# Nanobody substitutions against ribosomal protein uL24

The target is bacterial large ribosomal subunit protein uL24.

Target sequence: MAKIRKNDTVIVLSGKDKGKTGKVLTVLPRKNRAIVEGVNFVKKHQRRSRDDQKGGIVQKEATIHISDLAVFCKGCNRPTKVGFNVLTDGTKTRFCKRCNEIF

Starting nanobody, numbered sequentially along the chain: EVQLLESGGGEVQPGGSLRLSCAASGFTISDYIMSWYRQAPGKQREWVSTIPPGGTTNYAESVKGRFTISRDNAKNTLYLQMSSLRAEDTAVYYCARFDVIKLPDDFKVRDVWGQGTLVTVKP

Structure prediction before any mutation:
């Protein structure tokens, strides 16, 4: 069960984007990296073969290592550590260890 | 040293408006997560709004559409524009700075808080 999932809100812990928050757009589990909306922009010249990303300028988000991310709890609106629960039907859930909000 | 000083509180009638200010010193406000919280008498402190560095502003559901968080980087000041005020908005409002410190395989959050400014919405 992954600590960080697509659609989580996360905060950047270090580097040029430290303190920024954003929604996780993609998780790359094999590489321990993720793409986070609005974080780690790099400039790209000319799109090559296929470009599903329309609009705006030549910037897009590059990957960031998950060790530089923490989940941002919407319930207590703070960076938080993630706990894991198993519900009575066997479903596994993540929760905020600070306020017990289920993600 | 790092300090936050709120101002702009006062008494207002229901439906009225106020703008709260939070003057910051000892750090650059645009580099940090800045938030407003509030605490009504006998209640726990609750989150109101957040503006992160370069990120999207966010609001508690109870204030969405009525309150606007902003900052003026030249004045190093955080604002909360409140409108359509209701009796349940009566509280001491606090400005907060959150600093996230990466540790080996972990992280820590350090908070700095102001002294608060009282907003009273008369019935």
């Amino acid at each position: 069960m992954a600590k960080i999932r697509k659609n989580d809100t996360v905060i950047v812990l270090s580097g040029k984007d430290k303190g920024k928050t954003g929604k996780v757009l993609t998780v790359l589990p094999r590489k321990n990296r993720a793409i986070v909306e609005g974080v780690n922009f790099v400039k790209k010249h000319q799109r090559r073969s296929r470009d599903d990303q329309k609009g705006g300028i030549v910037q897009k988000e590059a990957t960031i290592h998950i060790s530089d991310l923490a989940v941002f709890c919407k319930g207590c609106n703070r960076p938080t550590k993630v706990g894991f629960n198993v519900l009575t039907d066997g479903t596994k859930t993540r929760f905020c260890k600070r306020c017990n909000e289920i993600f | 040293e790092v300090q936050l000083l709120e101002s702009g509180g006062g008494e207002v009638q229901p439906g009225g408006s106020l703008r709260l200010s939070c003057a910051a010193s000892g750090f650059t406000i645009s580099d940090y997560i800045m938030s407003w919280y509030r605490q009504a008498p006998g209640k726990q402190r609750e989150w109101v709004s957040t503006i992160p560095p370069g990120g999207t502003t966010n609001y508690a559901e109870s204030v969405k559409g009525r309150f606007t968080i902003s900052r003026d980087n030249a004045k190093n000041t955080l604002y909360l524009q409140m409108s359509s005020l209701r009796a349940e908005d009566t509280a001491v409002y606090y400005c907060a700075r959150f600093d996230v410190i990466k540790l080996p395989d972990d992280f820590k959050v350090r908070d700095v808080w102001g002294q608060g400014t009282l907003v009273t919405v008369k019935p």

All structures and effects on binding described here are computed predictions, not measurements.

## CDR3 and CDR1 around target residues 77–81

In trial 1, Phe98Leu in the binder's CDR3 is predicted to stabilize the complex. Both side chains rest against target Arg78, and binder Asn58 gains a hydrogen bond to target Asn77. The smaller leucine may fit this strand more easily. It enters the parent sequence, the best design so far and the basis for each comparison.

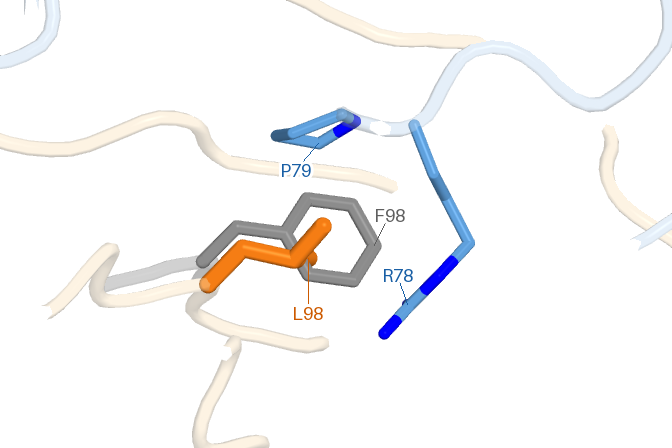
Phe98Leu beside target Arg78 and Pro79, with the old side chain gray, the new one orange and target residues blue. These views use one predicted model apiece and draw its polar contacts as dashes; only those that persist from model to model count as bonds in the text.

Trial 2 pairs Asp106Glu with Phe107Tyr in CDR3, and the modelled interaction gets weaker. Position 106 loses its salt bridge to target Lys81. The tyrosine hydrogen-bonds to the backbone of target Val71 and Thr80 but leaves Pro79, and the binder shifts. The added polar bonds apparently do not repay the losses.

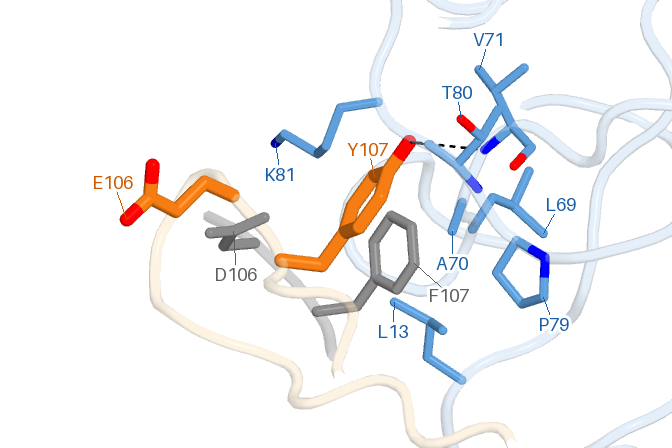
Phe107Tyr and Asp106Glu with target Leu13, Ala70, Val71, Pro79, Thr80 and Lys81.

Asp111Pro, in trial 3, scores far below the parent sequence. This CDR3 aspartate forms a salt bridge with target Arg78, and the variant cannot be placed reliably. Proline both removes the charge and restricts the backbone, so either could be responsible.

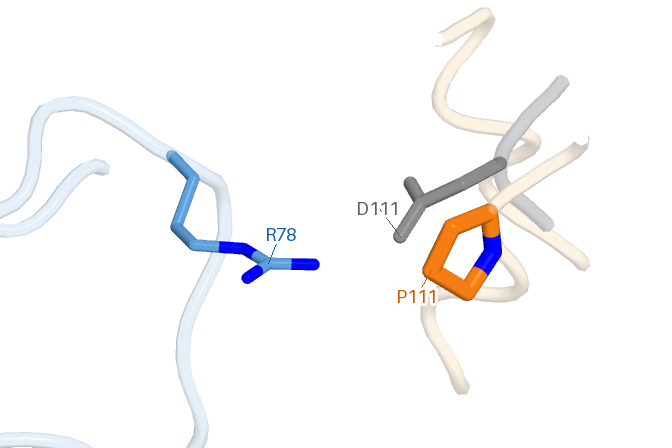
Asp111Pro with target Arg78.

Trial 4 combines Ile33Phe in CDR1 with Leu98Asp, and predicted affinity decreases. The ring reaches target Phe72, Asn77 and Arg78, while the aspartate pairs with target Arg78 and Arg98. However, the binder moves and gives up contacts with target Lys18 and Gly19, which may outweigh the new salt bridges.

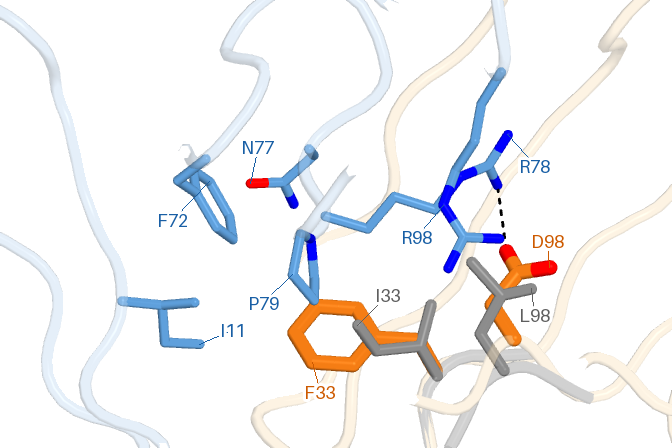
Ile33Phe and Leu98Asp with target Ile11, Phe72, Asn77, Arg78, Pro79 and Arg98, the old binder overlaid on the new pose.

Asp106Trp and Asp111Thr, together in trial 5, are predicted to destabilize the complex severely. They remove the acids that pair with target Lys81 and Arg78, and no dependable binding arrangement emerges. Charge pairing probably matters along this basic stretch.

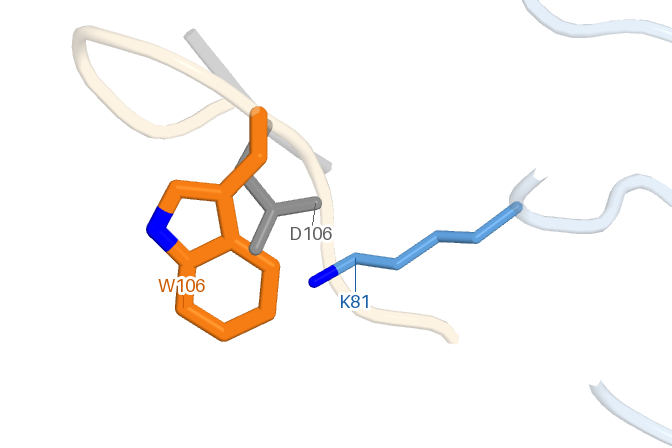
Asp106Trp with target Lys81.

With Val109Gln in CDR3, trial 6 scores below the parent sequence. Valine lies against target Pro79, whereas glutamine hydrogen-bonds to that residue's backbone and to target Arg78. A nonpolar contact may be worth more here, since an amide must shed water to form its bonds.

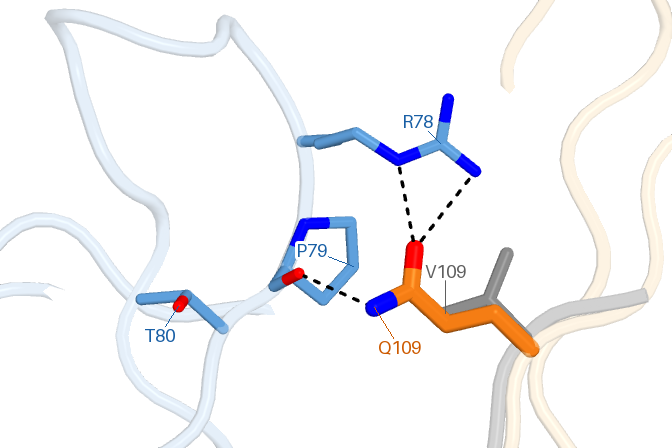
Val109Gln with target Arg78, Pro79 and Thr80.

## CDR2 and CDR3 between target Gly19 and Arg78

Trial 7 introduces Pro53Val in CDR2 and Val100Ile in CDR3, and predicted affinity increases. Valine has the backbone NH that proline lacks, and it makes a backbone-to-backbone hydrogen bond with target Gly19 while also touching Lys20. Isoleucine keeps the backbone hydrogen bond to target Lys18 and adds packing against it. Either substitution could supply the gain, and both join the parent sequence.

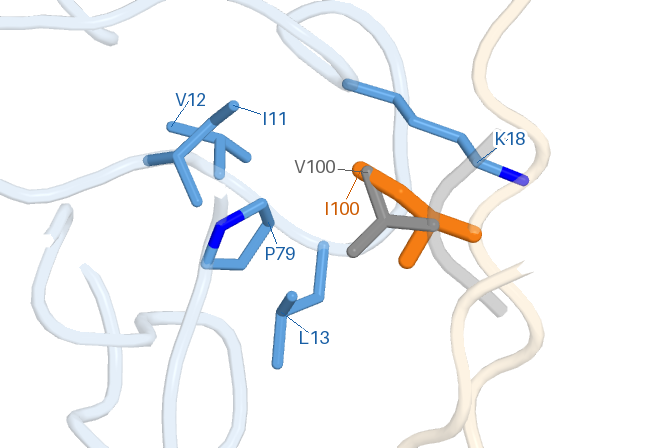
Val100Ile with target Ile11, Val12, Leu13, Lys18 and Pro79.

In trial 8, Asp106Leu and Asp111Ile make the modelled interaction much weaker. Leucine only grazes target Lys81, and isoleucine meets target Arg78 without balancing its charge. As in trial 5, uncharged side chains seem unable to replace the salt bridges.

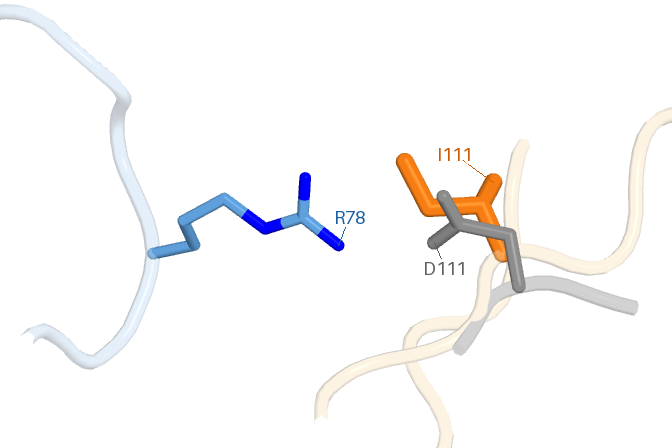
Asp111Ile with target Arg78.

Arg110Thr, in trial 9, leaves predicted affinity essentially unchanged. This CDR3 arginine has no lasting contact with the target, and threonine merely brushes target Arg78, so the position appears to contribute little. The parent sequence keeps arginine.

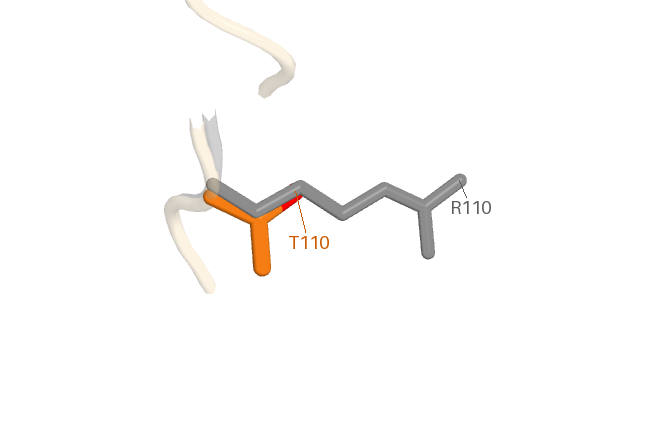
Arg110Thr, with no target residue near enough to draw.

Trial 10 applies the reversion Leu98Phe and scores far below the parent sequence. Leucine now sits against target Pro79, while the ring contacts Arg78 instead, and binder Ile100 loses its packing against target Lys18. This agrees with trial 1 and suggests that the ring disturbs how CDR3 settles.

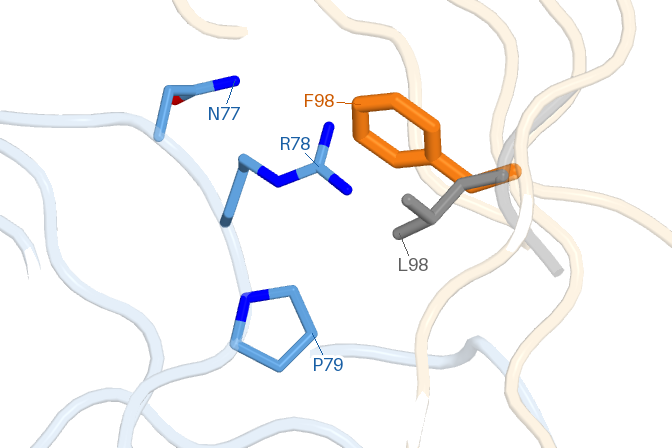
Leu98Phe with target Asn77, Arg78 and Pro79.

## The surface around target Ile11, Lys18 and Thr21

In trial 11, Pro52Phe in CDR2 is predicted to stabilize the complex. Proline touches only target Thr21, whereas phenylalanine also reaches Ile11 and Phe72. Covering these hydrophobic strand residues plausibly outweighs a lost hydrogen bond between binder Gly54 and target Thr21. The substitution is carried forward.

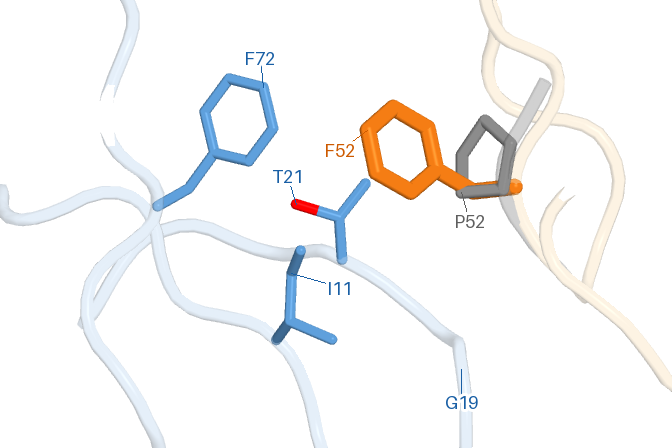
Pro52Phe with target Ile11, Gly19, Thr21 and Phe72.

Val53Tyr follows in trial 12, and predicted affinity decreases sharply. Valine lies along target Lys18, Gly19 and Lys20, but tyrosine touches only Gly19 and loses the backbone hydrogen bond. Binder Phe52 also parts from target Ile11. The ring is probably too large to let the backbones meet.

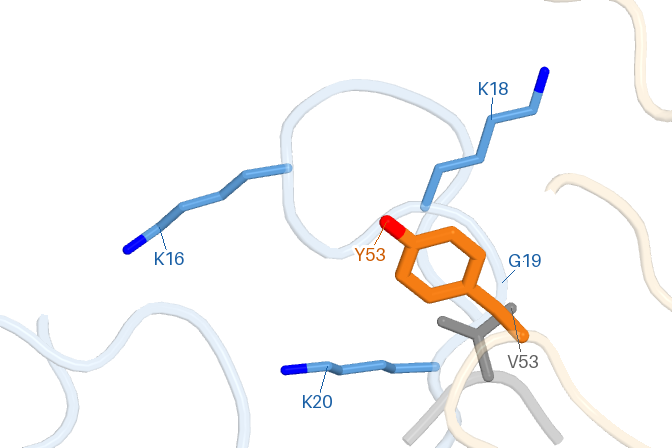
Val53Tyr with target Lys16, Lys18, Gly19 and Lys20.

Trial 13, Gly54Trp in CDR2 with Ile100Trp, scores far below the parent sequence. Both tryptophans touch more of the target around Lys18 and Gly19 than the residues they replace. Yet binder Val53 loses its backbone bond to target Gly19, and binder Phe52 leaves target Ile11. The added bulk seems to displace well-fitted neighbors.

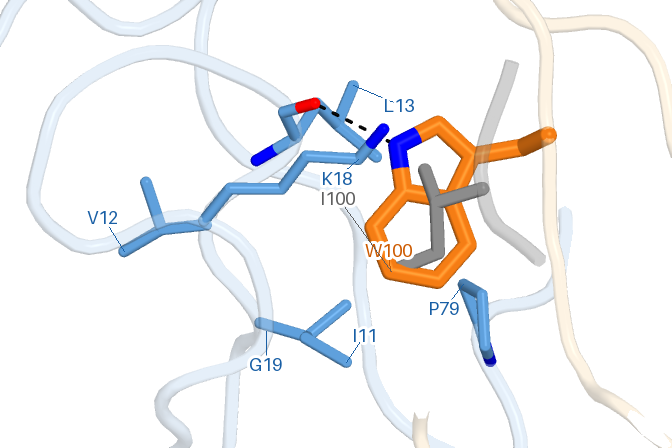
Ile100Trp with target Ile11, Val12, Leu13, Lys18, Gly19 and Pro79.

With Ile100Asn in trial 14, the modelled interaction gets much weaker. Isoleucine nestles among target Leu13, Lys18 and Pro79, while asparagine holds no consistent contact and the binder shifts. Because the two are similar in size, the result points to a need for hydrophobic character.

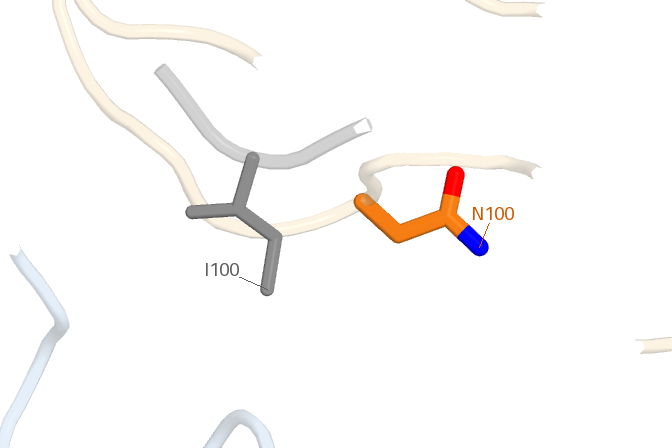
Ile100Asn, with the old binder overlaid on the new pose and no target residue near enough to draw.

Trial 15 combines Phe52Val and Leu98Pro, which are predicted to destabilize the complex greatly. The variant has no trustworthy placement, so its contacts cannot explain the result. Valine may be too short to span target Ile11, Thr21 and Phe72, and proline may distort CDR3 beside target Arg78 and Pro79.

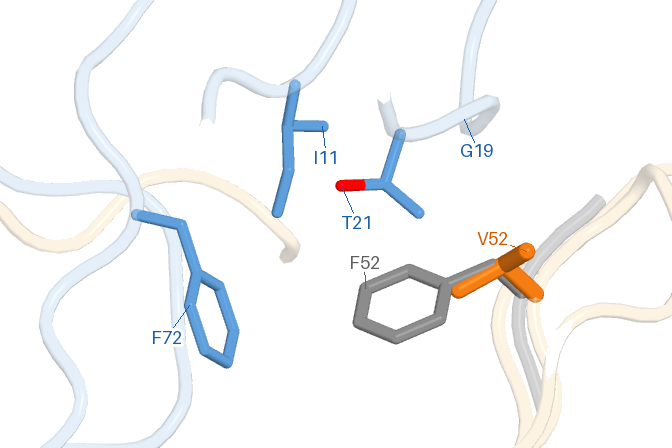
Phe52Val with target Ile11, Gly19, Thr21 and Phe72, the variant overlaid on the earlier design's pose.

Leu98Asp and Ile100Asp make up trial 16, and predicted affinity decreases steeply. The original side chains together cover target Leu13, Lys18, Arg78 and Pro79, and the variant's position on the target is uncertain. Despite the basic residues nearby, burying carboxylates against leucine and proline is likely to be costly.

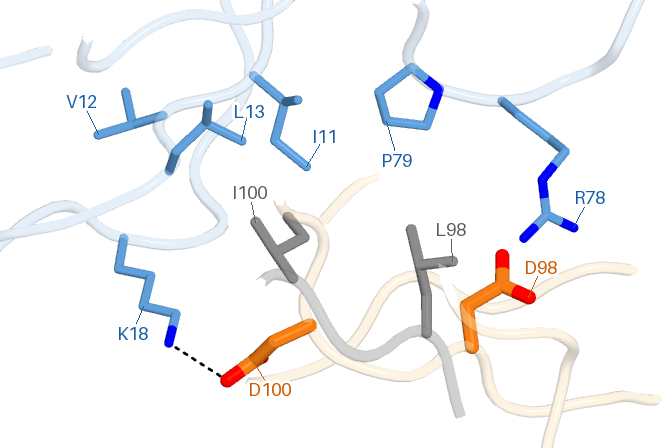
Ile100Asp and Leu98Asp with target Ile11, Val12, Leu13, Lys18, Arg78 and Pro79.

## CDR1 and CDR3 around target Leu13 and Pro79

Ile33Phe alone, in trial 17, scores far below the parent sequence. The side chain exchanges target Gly19 for Ile11 and Pro79. Meanwhile, binder Leu98 loses target Pro79, and binder Tyr37 loses its hydrogen bond to target Arg78. The ring may compete for space that other binder residues already use.

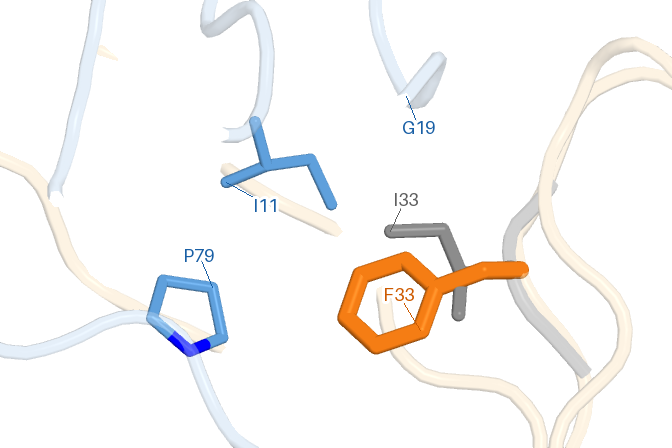
Ile33Phe with target Ile11, Gly19 and Pro79.

In trial 18, Lys102Pro in CDR3 scores about level with the parent sequence. Lysine rests against target Leu13 and Ser14, and proline keeps neither contact, which suggests that this packing is dispensable. The substitution is not retained.

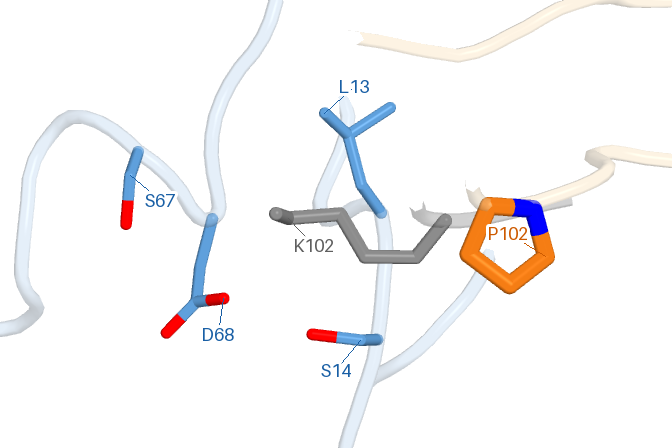
Lys102Pro with target Leu13, Ser14, Ser67 and Asp68.

Trial 19 pairs Phe107Thr with Val109His, and the modelled interaction gets far weaker. Phenylalanine spans target Leu13, Ala70, Pro79, Thr80 and Lys81, with valine also on Pro79. Neither replacement stays in contact, and the binder moves. Lost hydrophobic packing is the likely cause, though the two effects cannot be separated.

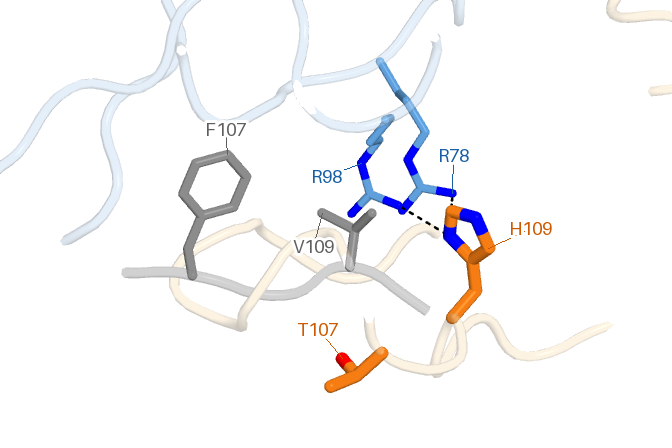
Phe107Thr and Val109His with target Arg78 and Arg98, the old binder overlaid on the new pose.

## The whole interface

The best design carries Pro52Phe, Pro53Val, Phe98Leu and Val100Ile. It scores far above the starting nanobody, and its interface is predicted with confidence.

Final sequence: EVQLLESGGGEVQPGGSLRLSCAASGFTISDYIMSWYRQAPGKQREWVSTIFVGGTTNYAESVKGRFTISRDNAKNTLYLQMSSLRAEDTAVYYCARLDIIKLPDDFKVRDVWGQGTLVTVKP

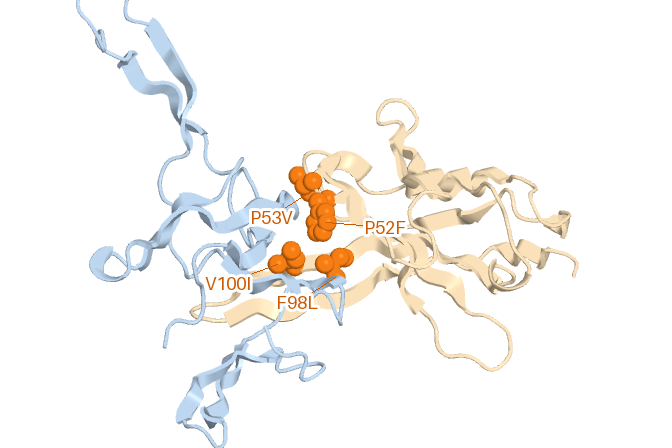
The final complex, with the target pale blue, the binder pale orange and side chains that differ from the start as orange spheres.

The predictions favor a hydrophobic center with closely matched side-chain sizes. Binder Leu98, Ile100 and Val109 provide aliphatic packing around target Pro79, with Ile100 extending to target Leu13 and Lys18. Phenylalanine suits binder position 52, over target Ile11, Thr21 and Phe72, and appears to suit position 107, although that position changes only alongside others. At position 53, compact valine permits a backbone hydrogen bond to target Gly19.

Around this center, the predictions favor keeping binder Asp106 and Asp111 opposite target Lys81 and Arg78, though no trial isolates Asp106. Binder framework residues Tyr37 and Trp47 add contacts with target Arg78 and Asn77, while binder positions 102 and 110 each tolerate the one substitution tried.

The modelled results argue against aromatic bulk at binder positions 33, 53 and 98, polar replacements at 100 and 109, and removal of the two aspartates. New contacts are not enough when they displace the packing and hydrogen bonds already in place.